# Shaping an antibody against a bacterial lactoylglutathione lyase-like lyase

A proline sits in a strand of our target, a bacterial lactoylglutathione lyase-like lyase, with aromatic residues, lysines and a helix nearby. What should an antibody Fv place against such a surface?

Target sequence: MLDHAILTVSNIEVSVAFYEAALKPLSIKFLAPYKGSDGHPDLWGFGTGKNIFFWLKHGKPHPEAIHLGFVAESNDVVDAFYKASIAAGAKENISPRARIEYYPGYYAADVFDPDGYSFEAVHKN

Starting design: VH: EVQLVQSGAEVKKPGASVKVSCKASGYTLIDNGMHWVRQAPGQGLEWIGGINLERGSTFYRRKFQGRVTMTADTSTSTVYMELSSLRSEDTAVYYCARDTDDAFWVLEYWGQGTLVTVSS VL: DVQVTQSPSSLSASVGDRVTITCRSSQSILGSTANNRLSWYLHKPGKAPQLLIYEASTRASGVPDRFSGSGSGTDFTLTISSLQPEDFATYYCQQFYLDTLTFGQGTKVEIK

This is the structural model for those sequences.
Amino acid sequence: MLDHAILTVSNIEVSVAFYEAALKPLSIKFLAPYKGSDGHPDLWGFGTGKNIFFWLKHGKPHPEAIHLGFVAESNDVVDAFYKASIAAGAKENISPRARIEYYPGYYAADVFDPDGYSFEAVHKN
Amino acid sequence: EVQLVQSGAEVKKPGASVKVSCKASGYTLIDNGMHWVRQAPGQGLEWIGGINLERGSTFYRRKFQGRVTMTADTSTSTVYMELSSLRSEDTAVYYCARDTDDAFWVLEYWGQGTLVTVSS
Amino acid sequence: DVQVTQSPSSLSASVGDRVTITCRSSQSILGSTANNRLSWYLHKPGKAPQLLIYEASTRASGVPDRFSGSGSGTDFTLTISSLQPEDFATYYCQQFYLDTLTFGQGTKVEIK
Repeated sequence: MLDHAILTVSNIEVSVAFYEAALKPLSIKFLAPYKGSDGHPDLWGFGTGKNIFFWLKHGKPHPEAIHLGFVAESNDVVDAFYKASIAAGAKENISPRARIEYYPGYYAADVFDPDGYSFEAVHKN
Repeated sequence: EVQLVQSGAEVKKPGASVKVSCKASGYTLIDNGMHWVRQAPGQGLEWIGGINLERGSTFYRRKFQGRVTMTADTSTSTVYMELSSLRSEDTAVYYCARDTDDAFWVLEYWGQGTLVTVSS
Repeated sequence: DVQVTQSPSSLSASVGDRVTITCRSSQSILGSTANNRLSWYLHKPGKAPQLLIYEASTRASGVPDRFSGSGSGTDFTLTISSLQPEDFATYYCQQFYLDTLTFGQGTKVEIK
């Protein structure tokens, strides 16, 4: 199972504010900073409870290198994720819909973050 | 229940250092962040810094950077704050405060305070 | 650095009064009203500070419902709906921005 991911963003202040808003319907919060030392970067951590699994670091973005999907508990949560992301300034990619090209129960929405990273919320019926 | 018990009052001369302790009970020390906040006479609350024990990160307010060190001893469940090159304006009550389980920046439990007096 | 300014600095009130204290941050929380990293504390002389409100509007455990918080972005409000004798104290707002906690200068609520 994936323990964590680190995403390199061009502006930490913008991206922290963006992901706080966009991930709120998924119950994912900004939980803690991490102060780097001895060449390790500073990080800003998102997760649930005490479990931090999504980190931001400052640097040059590579939006074509990665796509992230987040688990949604229902189709309604996928819809809420999309609305919250657009309200936070995400660029539209794929509106909430069934993705039967993957399999009949796949329901998801995709957006682009401030650096052009695509990410989605997905519910698997 | 969570309790934070601080060391006793200190009187120091300018240029000295002081090390204040905060002994934690009722939870596992490494699970939560610990912060230090002070109040000088007639002044408001001032955040000095904090330590994220799980990740080993310290965060100091810029004004104190270079003069403050925060450490922990998990074997005694104690966090320390050391402030060096003391001045008269460092006279204050010093509090330790533990975060919540959900957020590093929310100071849920507080120690009783330690008066540090800096005088010549 | 983020600056957090409370208003008023002090006020006089009677038991039963409705009291409102405001807190303004110098740092805009980047166009989002969902970013509410603001807490309120009560502090009495000789006592440790006490958490009242966090995330702008969530009451801490054991805090009476006469205390409420609201606001978002840069402007936040603490309301005491009916002031009680134990509520005469100094109140502090506190914001967290990226890696730094900042307290307001405090609002002293005194008996009239």

Nothing here is measured in a laboratory: structures and outcomes alike are computed predictions. Binder residues carry VH or VL, and numbering runs sequentially along each chain rather than by an antibody scheme.

## 1. VH p.Ser57Met

Problem: VH Ser57, in CDR-H2, lies against target Lys35 and hydrogen-bonds to its backbone. Might you tell me whether p.Ser57Met weakens predicted binding?

Solution: Yes, it is predicted to be weaker, and the starting design remains the running best. The variant cannot be placed reliably on the target. Methionine lacks a hydroxyl, so losing the hydrogen bond is a plausible cause.

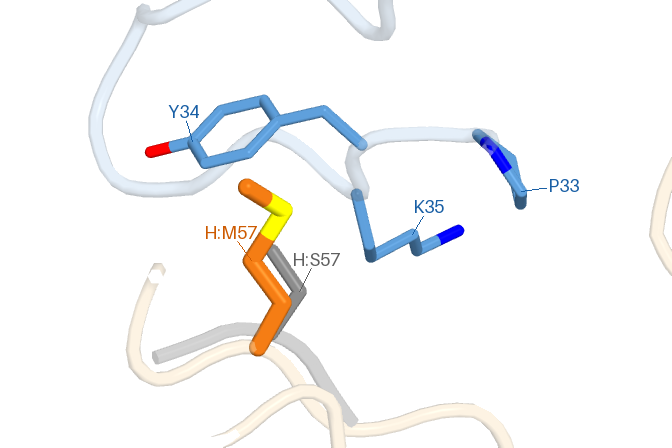
VH p.Ser57Met overlaid on the earlier pose, with the old side chain gray, the new one orange, and target Pro33, Tyr34 and Lys35 blue. Here and below, any dashes link polar atoms that lie close in one sampled model; the discussion ignores those that don't recur across predictions.

## 2. VL p.Arg37Ser

Problem: VL Arg37, in CDR-L1, forms a salt bridge with target Glu20 and rests on target Phe30. Is binding gained or reduced with p.Arg37Ser?

Solution: Reduced, by prediction, so we keep arginine. No dependable pose emerges, but a short, neutral serine probably cannot reach both helix and strand as arginine does.

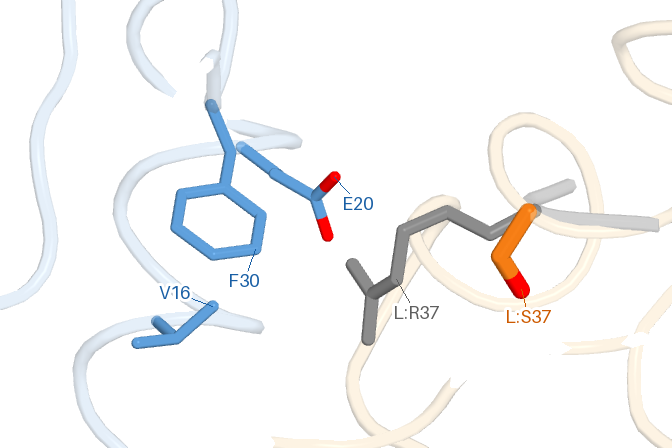
VL p.Arg37Ser overlaid on the earlier pose, near target Val16, Glu20 and Phe30.

## 3. VL p.Leu30Ile and p.Leu98Asp

Problem: Along the target helix, VL Leu30 in CDR-L1 touches Val14 and Ala17, while VL Leu98 in CDR-L3 touches Glu13. Can p.Leu30Ile with p.Leu98Asp be regarded as beneficial?

Solution: No, the pair is computed to be detrimental and is dropped. The pose is uncertain. Aspartate may repel target Glu13, although we cannot separate that from the effect of isoleucine's different branching.

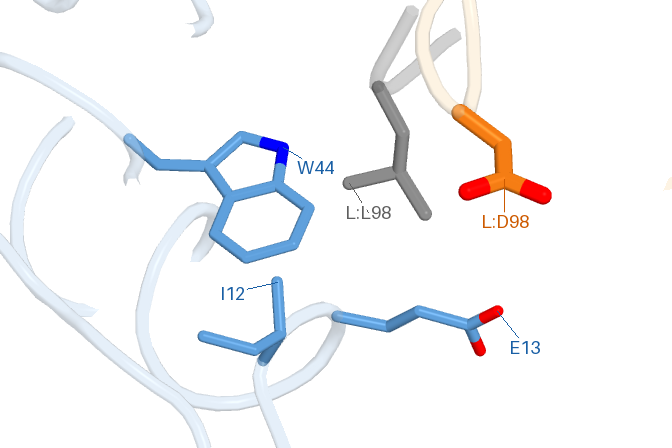
VL p.Leu98Asp overlaid on the earlier pose, near target Ile12, Glu13 and Trp44.

## 4. VH p.Trp105Leu

Problem: VH Trp105, in CDR-H3, covers target Phe30 and Leu31. Would you say p.Trp105Leu makes a weaker binder?

Solution: Yes, a weaker one as modelled, so tryptophan stays. With no trustworthy pose, we can only infer that leucine, though hydrophobic, is too small to replace the broad indole ring.

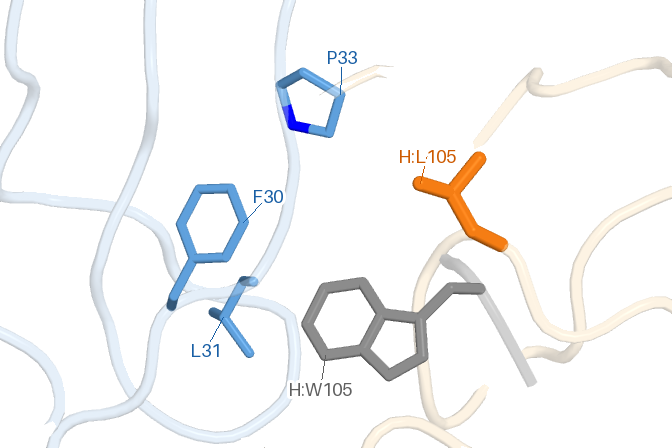
VH p.Trp105Leu beside target Phe30, Leu31 and Pro33.

## 5. VH p.Phe59Tyr and VL p.Ser32Tyr

Problem: VH Phe59, in CDR-H2, lies across target Pro33, Tyr34 and Lys35. VL Ser32, in CDR-L1, has no consistent partner. Is binding gained or reduced when both become tyrosine?

Solution: Predicted binding is reduced, and neither substitution is kept. The new contacts are unresolved. An added hydroxyl might fit poorly at VH 59, but either substitution could be responsible.

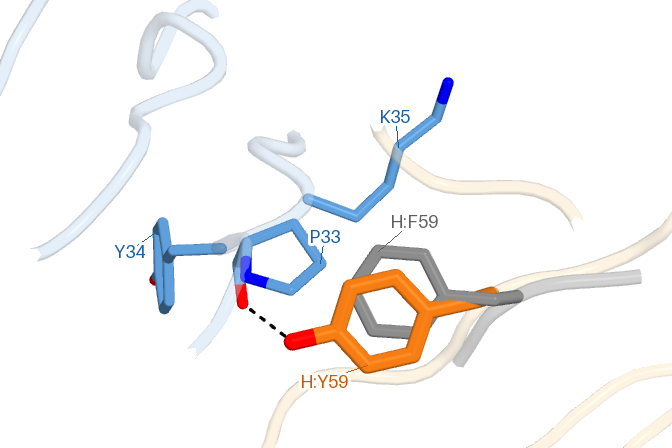
VH p.Phe59Tyr beside target Pro33, Tyr34 and Lys35.

## 6. VL p.Ser32Ile

Problem: Now VL Ser32, which makes no lasting target contact, changes alone. Can we regard p.Ser32Ile as beneficial for engaging the target?

Solution: No, it is predicted to be detrimental, and serine stays. The variant has no convincing placement, and the contacts do not explain the loss.

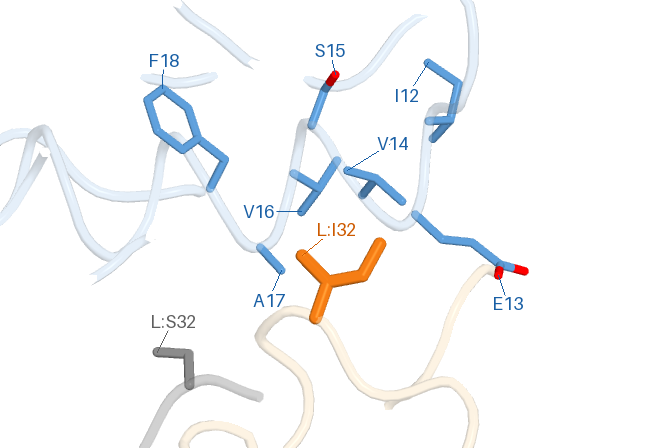
VL p.Ser32Ile overlaid on the earlier pose, along target Ile12 through Phe18.

## 7. VH p.Asp101Glu and VL p.Arg37Tyr

Problem: VH Asp101, in CDR-H3, grazes target Gly49 and Lys50, while VL Arg37 holds target Glu20 and Phe30. I wonder whether p.Asp101Glu with p.Arg37Tyr gives a weaker binder?

Solution: Yes, weaker in the prediction, so the starting design still leads. No pose is reliable. Tyrosine, like serine earlier, cannot supply the salt bridge to target Glu20, a likely cost, though the VH substitution may contribute.

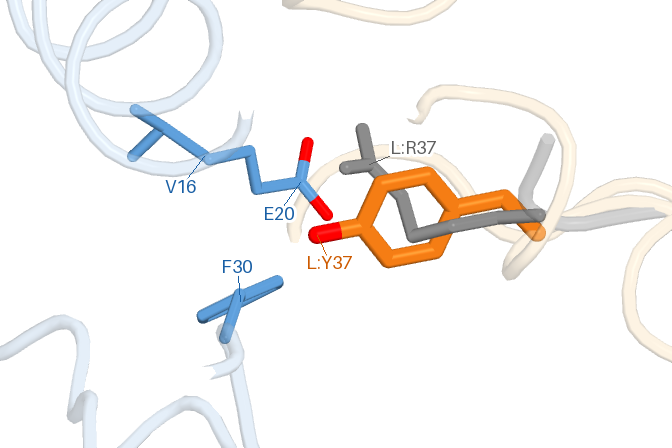
VL p.Arg37Tyr overlaid on the earlier pose, near target Val16, Glu20 and Phe30.

## 8. VH p.Phe104Tyr

Problem: VH Phe104, in CDR-H3, only brushes target Leu31, Ala32 and Pro33. Is binding gained or reduced with p.Phe104Tyr?

Solution: Gained, as computed, and this variant becomes the running best. Tyrosine nestles against target Leu31, Ala32, Lys50 and Ile52 and hydrogen-bonds to the Lys50 backbone. Elsewhere, VH Trp105 trades target Phe30 for Pro33, VH Asp31 loses its backbone hydrogen bond to target Lys50, and VH Arg55 leaves target Trp55. The hydroxyl probably anchors the ring well enough to outweigh those losses.

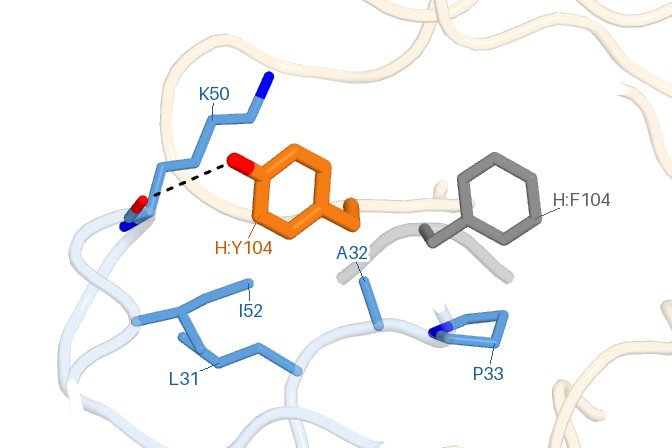
VH p.Phe104Tyr among target Leu31, Ala32, Pro33, Lys50 and Ile52.

## 9. VH p.Asp99Glu

Problem: VH Asp99, in CDR-H3, makes a salt bridge with target Lys50. Can p.Asp99Glu, which keeps the charge and adds a methylene, be regarded as beneficial?

Solution: Yes, it is predicted to be beneficial and joins the running best. Yet the salt bridge disappears, and glutamate scarcely meets target Lys50. The contacts leave this improvement unexplained.

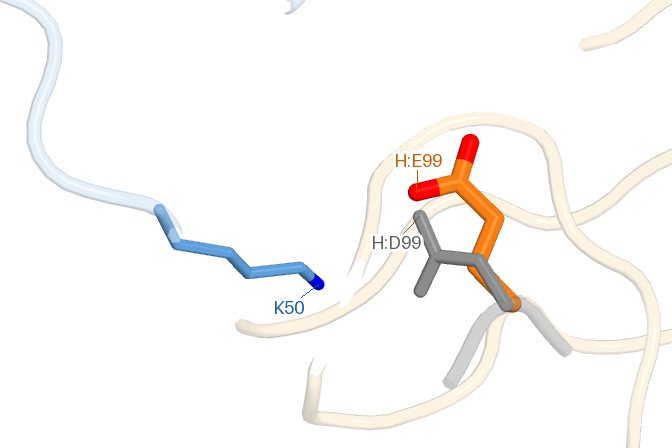
VH p.Asp99Glu beside target Lys50.

## 10. VH p.Phe59Met

Problem: We return to the ring of VH Phe59, spread over target Pro33, Tyr34 and Lys35. Might you tell me whether p.Phe59Met weakens the binder?

Solution: Yes, it is modelled as far weaker, so phenylalanine remains. Methionine still reaches target Pro33 and Lys35 but loses Tyr34. A flexible chain apparently cannot match a flat, rigid ring here. The earlier tyrosine pair also fell short, so aromaticity alone may not suffice.

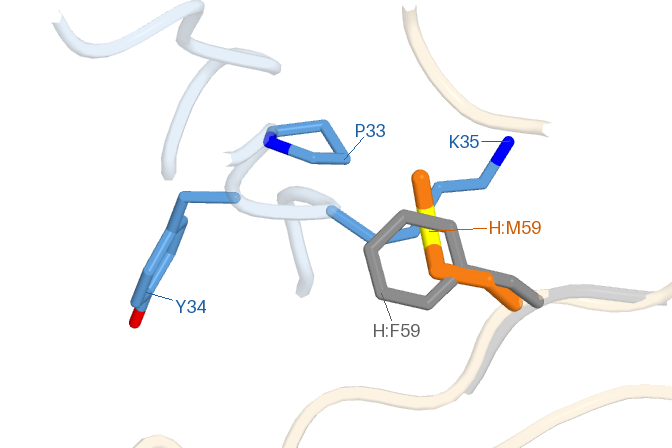
VH p.Phe59Met beside target Pro33, Tyr34 and Lys35.

## 11. VL p.Thr33Arg and p.Ala34Leu

Problem: In CDR-L1, VL Thr33 skims target Lys24, and VL Ala34 has no regular contact. Is binding gained or reduced with p.Thr33Arg and p.Ala34Leu?

Solution: Greatly reduced, by prediction, and both are discarded. No credible pose remains. Arginine might repel target Lys24, or the added bulk might crowd the helix, but the pair cannot tell us which.

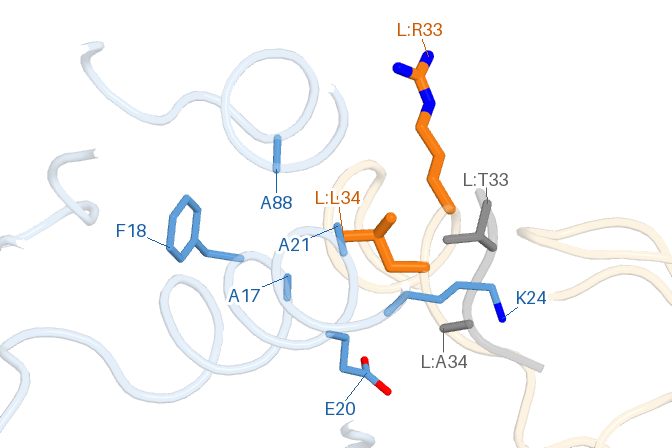
VL p.Thr33Arg and p.Ala34Leu overlaid on the earlier pose, near target Ala17, Glu20, Ala21 and Lys24.

## 12. VL p.Asp99Leu

Problem: VL Asp99, in CDR-L3, sits against the nonpolar ring of target Pro33. Can p.Asp99Leu be considered beneficial?

Solution: No, it is computed to be strongly detrimental, and aspartate stays. The complex becomes uncertain, and the proline contact alone does not explain why. Perhaps aspartate supports the loop's shape in a way leucine cannot.

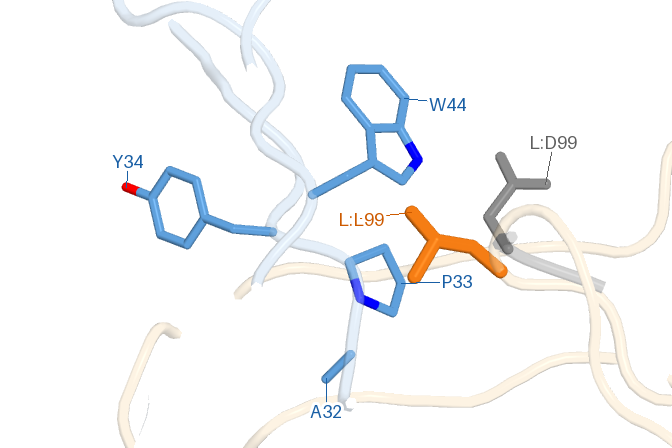
VL p.Asp99Leu overlaid on the earlier pose, near target Ala32, Pro33, Tyr34 and Trp44.

## 13. VH p.Gly56Asp and VL p.Asn36Asp

Problem: VH Gly56, in CDR-H2, has no settled contact. VL Asn36, in CDR-L1, touches target Lys29 and hydrogen-bonds to the backbone of target Phe30. Would you expect a weaker binder when both become aspartate?

Solution: Not weaker; stronger, in fact, as predicted, and both enter the running best. VL Asp36 exchanges the hydrogen bond for a salt bridge with target Lys29, while VH Asp56 just grazes target Lys35. VL Ser32 and Ala34 gain contact with target Ala17 and Ala21, respectively, and VH Thr100 loses a backbone hydrogen bond to target Lys50. Attraction to the lysines plausibly helps, although neither substitution can take sole credit.

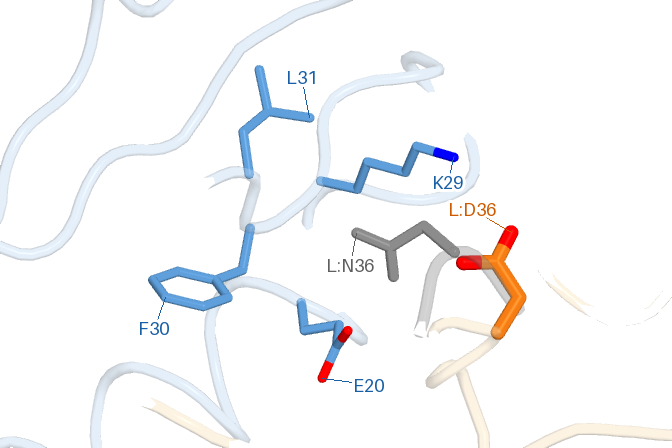
VL p.Asn36Asp beside target Glu20, Lys29, Phe30 and Leu31.

## 14. VL p.Tyr97Glu and p.Leu98Phe

Problem: In CDR-L3, VL Tyr97 now only brushes target Glu13, while VL Leu98 fits against target Glu13, Val16 and Trp44. Is binding gained or reduced with p.Tyr97Glu and p.Leu98Phe?

Solution: Modelled binding is reduced, so the running best stands. Glutamate finds no stable partner, while phenylalanine keeps leucine's contacts and adds target Ile12. Among other shifts, VL Ile29 reaches target Glu13, but VL Ser32 and Ala34 lose target Ala17 and Ala21. Repulsion from target Glu13 or displacement by the larger ring could be responsible.

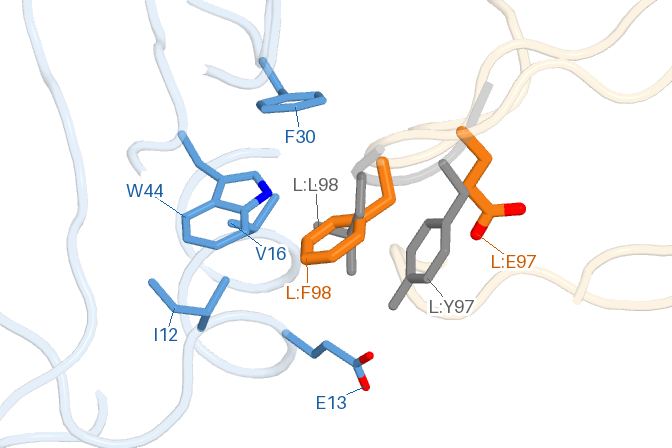
VL p.Tyr97Glu and p.Leu98Phe near target Ile12, Glu13, Val16 and Trp44.

## 15. VL p.Ser32Tyr

Problem: VL Ser32 now rests on target Ala17. Can p.Ser32Tyr, on its own, be regarded as beneficial?

Solution: No, it is predicted to be about neutral, and serine is retained. Tyrosine hardly meets target Ala17, and VL Ala34 loses target Ala21, so the ring seems to add little. This hints that VH p.Phe59Tyr drove the loss in variant 5, although the background has since changed.

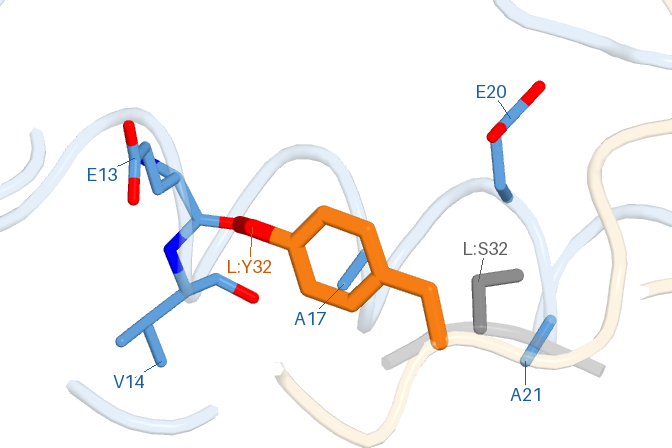
VL p.Ser32Tyr near target Glu13, Val14, Ala17, Glu20 and Ala21.

## 16. VH p.Arg55Met and p.Asp102Glu

Problem: In the running best, VH Arg55 in CDR-H2 lies against target Tyr34 and Trp55, and VH Asp102 in CDR-H3 skims target Lys50. Might you tell me whether p.Arg55Met with p.Asp102Glu makes a weaker binder?

Solution: Not weaker; it is computed to be stronger and becomes the running best. Methionine keeps only target Tyr34, and glutamate still just skims target Lys50. The contacts offer no clear explanation. Removing a positive charge near a lysine-rich surface may help, but neither substitution is tested alone.

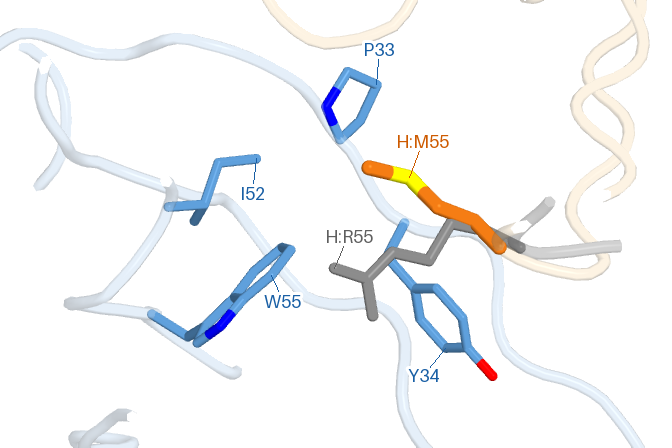
VH p.Arg55Met near target Pro33, Tyr34, Ile52 and Trp55.

## What does this target want?

The overall best is variant 16, predicted to bind far better than the starting design. It carries VH p.Arg55Met, p.Gly56Asp, p.Asp99Glu, p.Asp102Glu and p.Phe104Tyr, together with VL p.Asn36Asp.

Final design: VH: EVQLVQSGAEVKKPGASVKVSCKASGYTLIDNGMHWVRQAPGQGLEWIGGINLEMDSTFYRRKFQGRVTMTADTSTSTVYMELSSLRSEDTAVYYCARETDEAYWVLEYWGQGTLVTVSS VL: DVQVTQSPSSLSASVGDRVTITCRSSQSILGSTANDRLSWYLHKPGKAPQLLIYEASTRASGVPDRFSGSGSGTDFTLTISSLQPEDFATYYCQQFYLDTLTFGQGTKVEIK

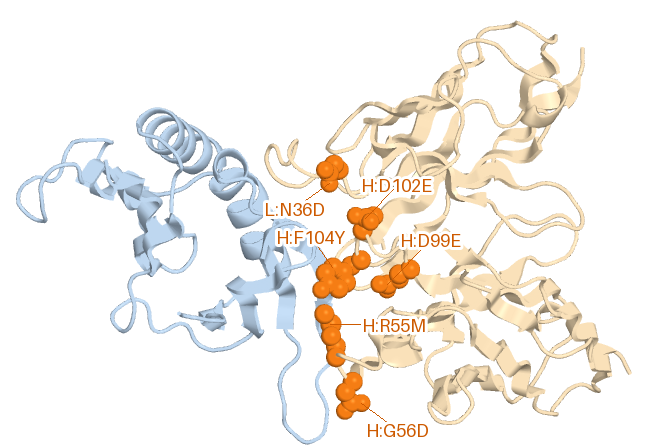
The whole final complex, with the target pale blue, the binder pale orange, and side chains that differ from the start as orange spheres.

The predictions favor aromatic rings around target Pro33, supplied by VH Phe59, VH Trp105 and the untested VL Phe96, with VL Asp99 alongside. At VH 104 they favor tyrosine, which combines packing with a hydrogen bond to the target Lys50 backbone. The small, polar VH Ser57 likewise engages the backbone of target Lys35.

Around that core, they favor complementary charges: VL Arg37 against target Glu20, and VL Asp36 and Glu55 against target Lys29. VL Leu98 supplies nonpolar contact with target Val16 and Trp44. Glutamate is preferred to aspartate at VH 99 for unclear reasons, and the gains involving VH 55, 56 and 102 and VL 36 are supported only in pairs.

The predictions argue against replacing the central rings with aliphatic chains, giving up VL Arg37, or placing methionine at VH 57, isoleucine at VL 32 or leucine at VL 99. More tentatively, since the evidence comes from pairs, they discourage acids near target Glu13 and bulky or positive side chains near target Lys24.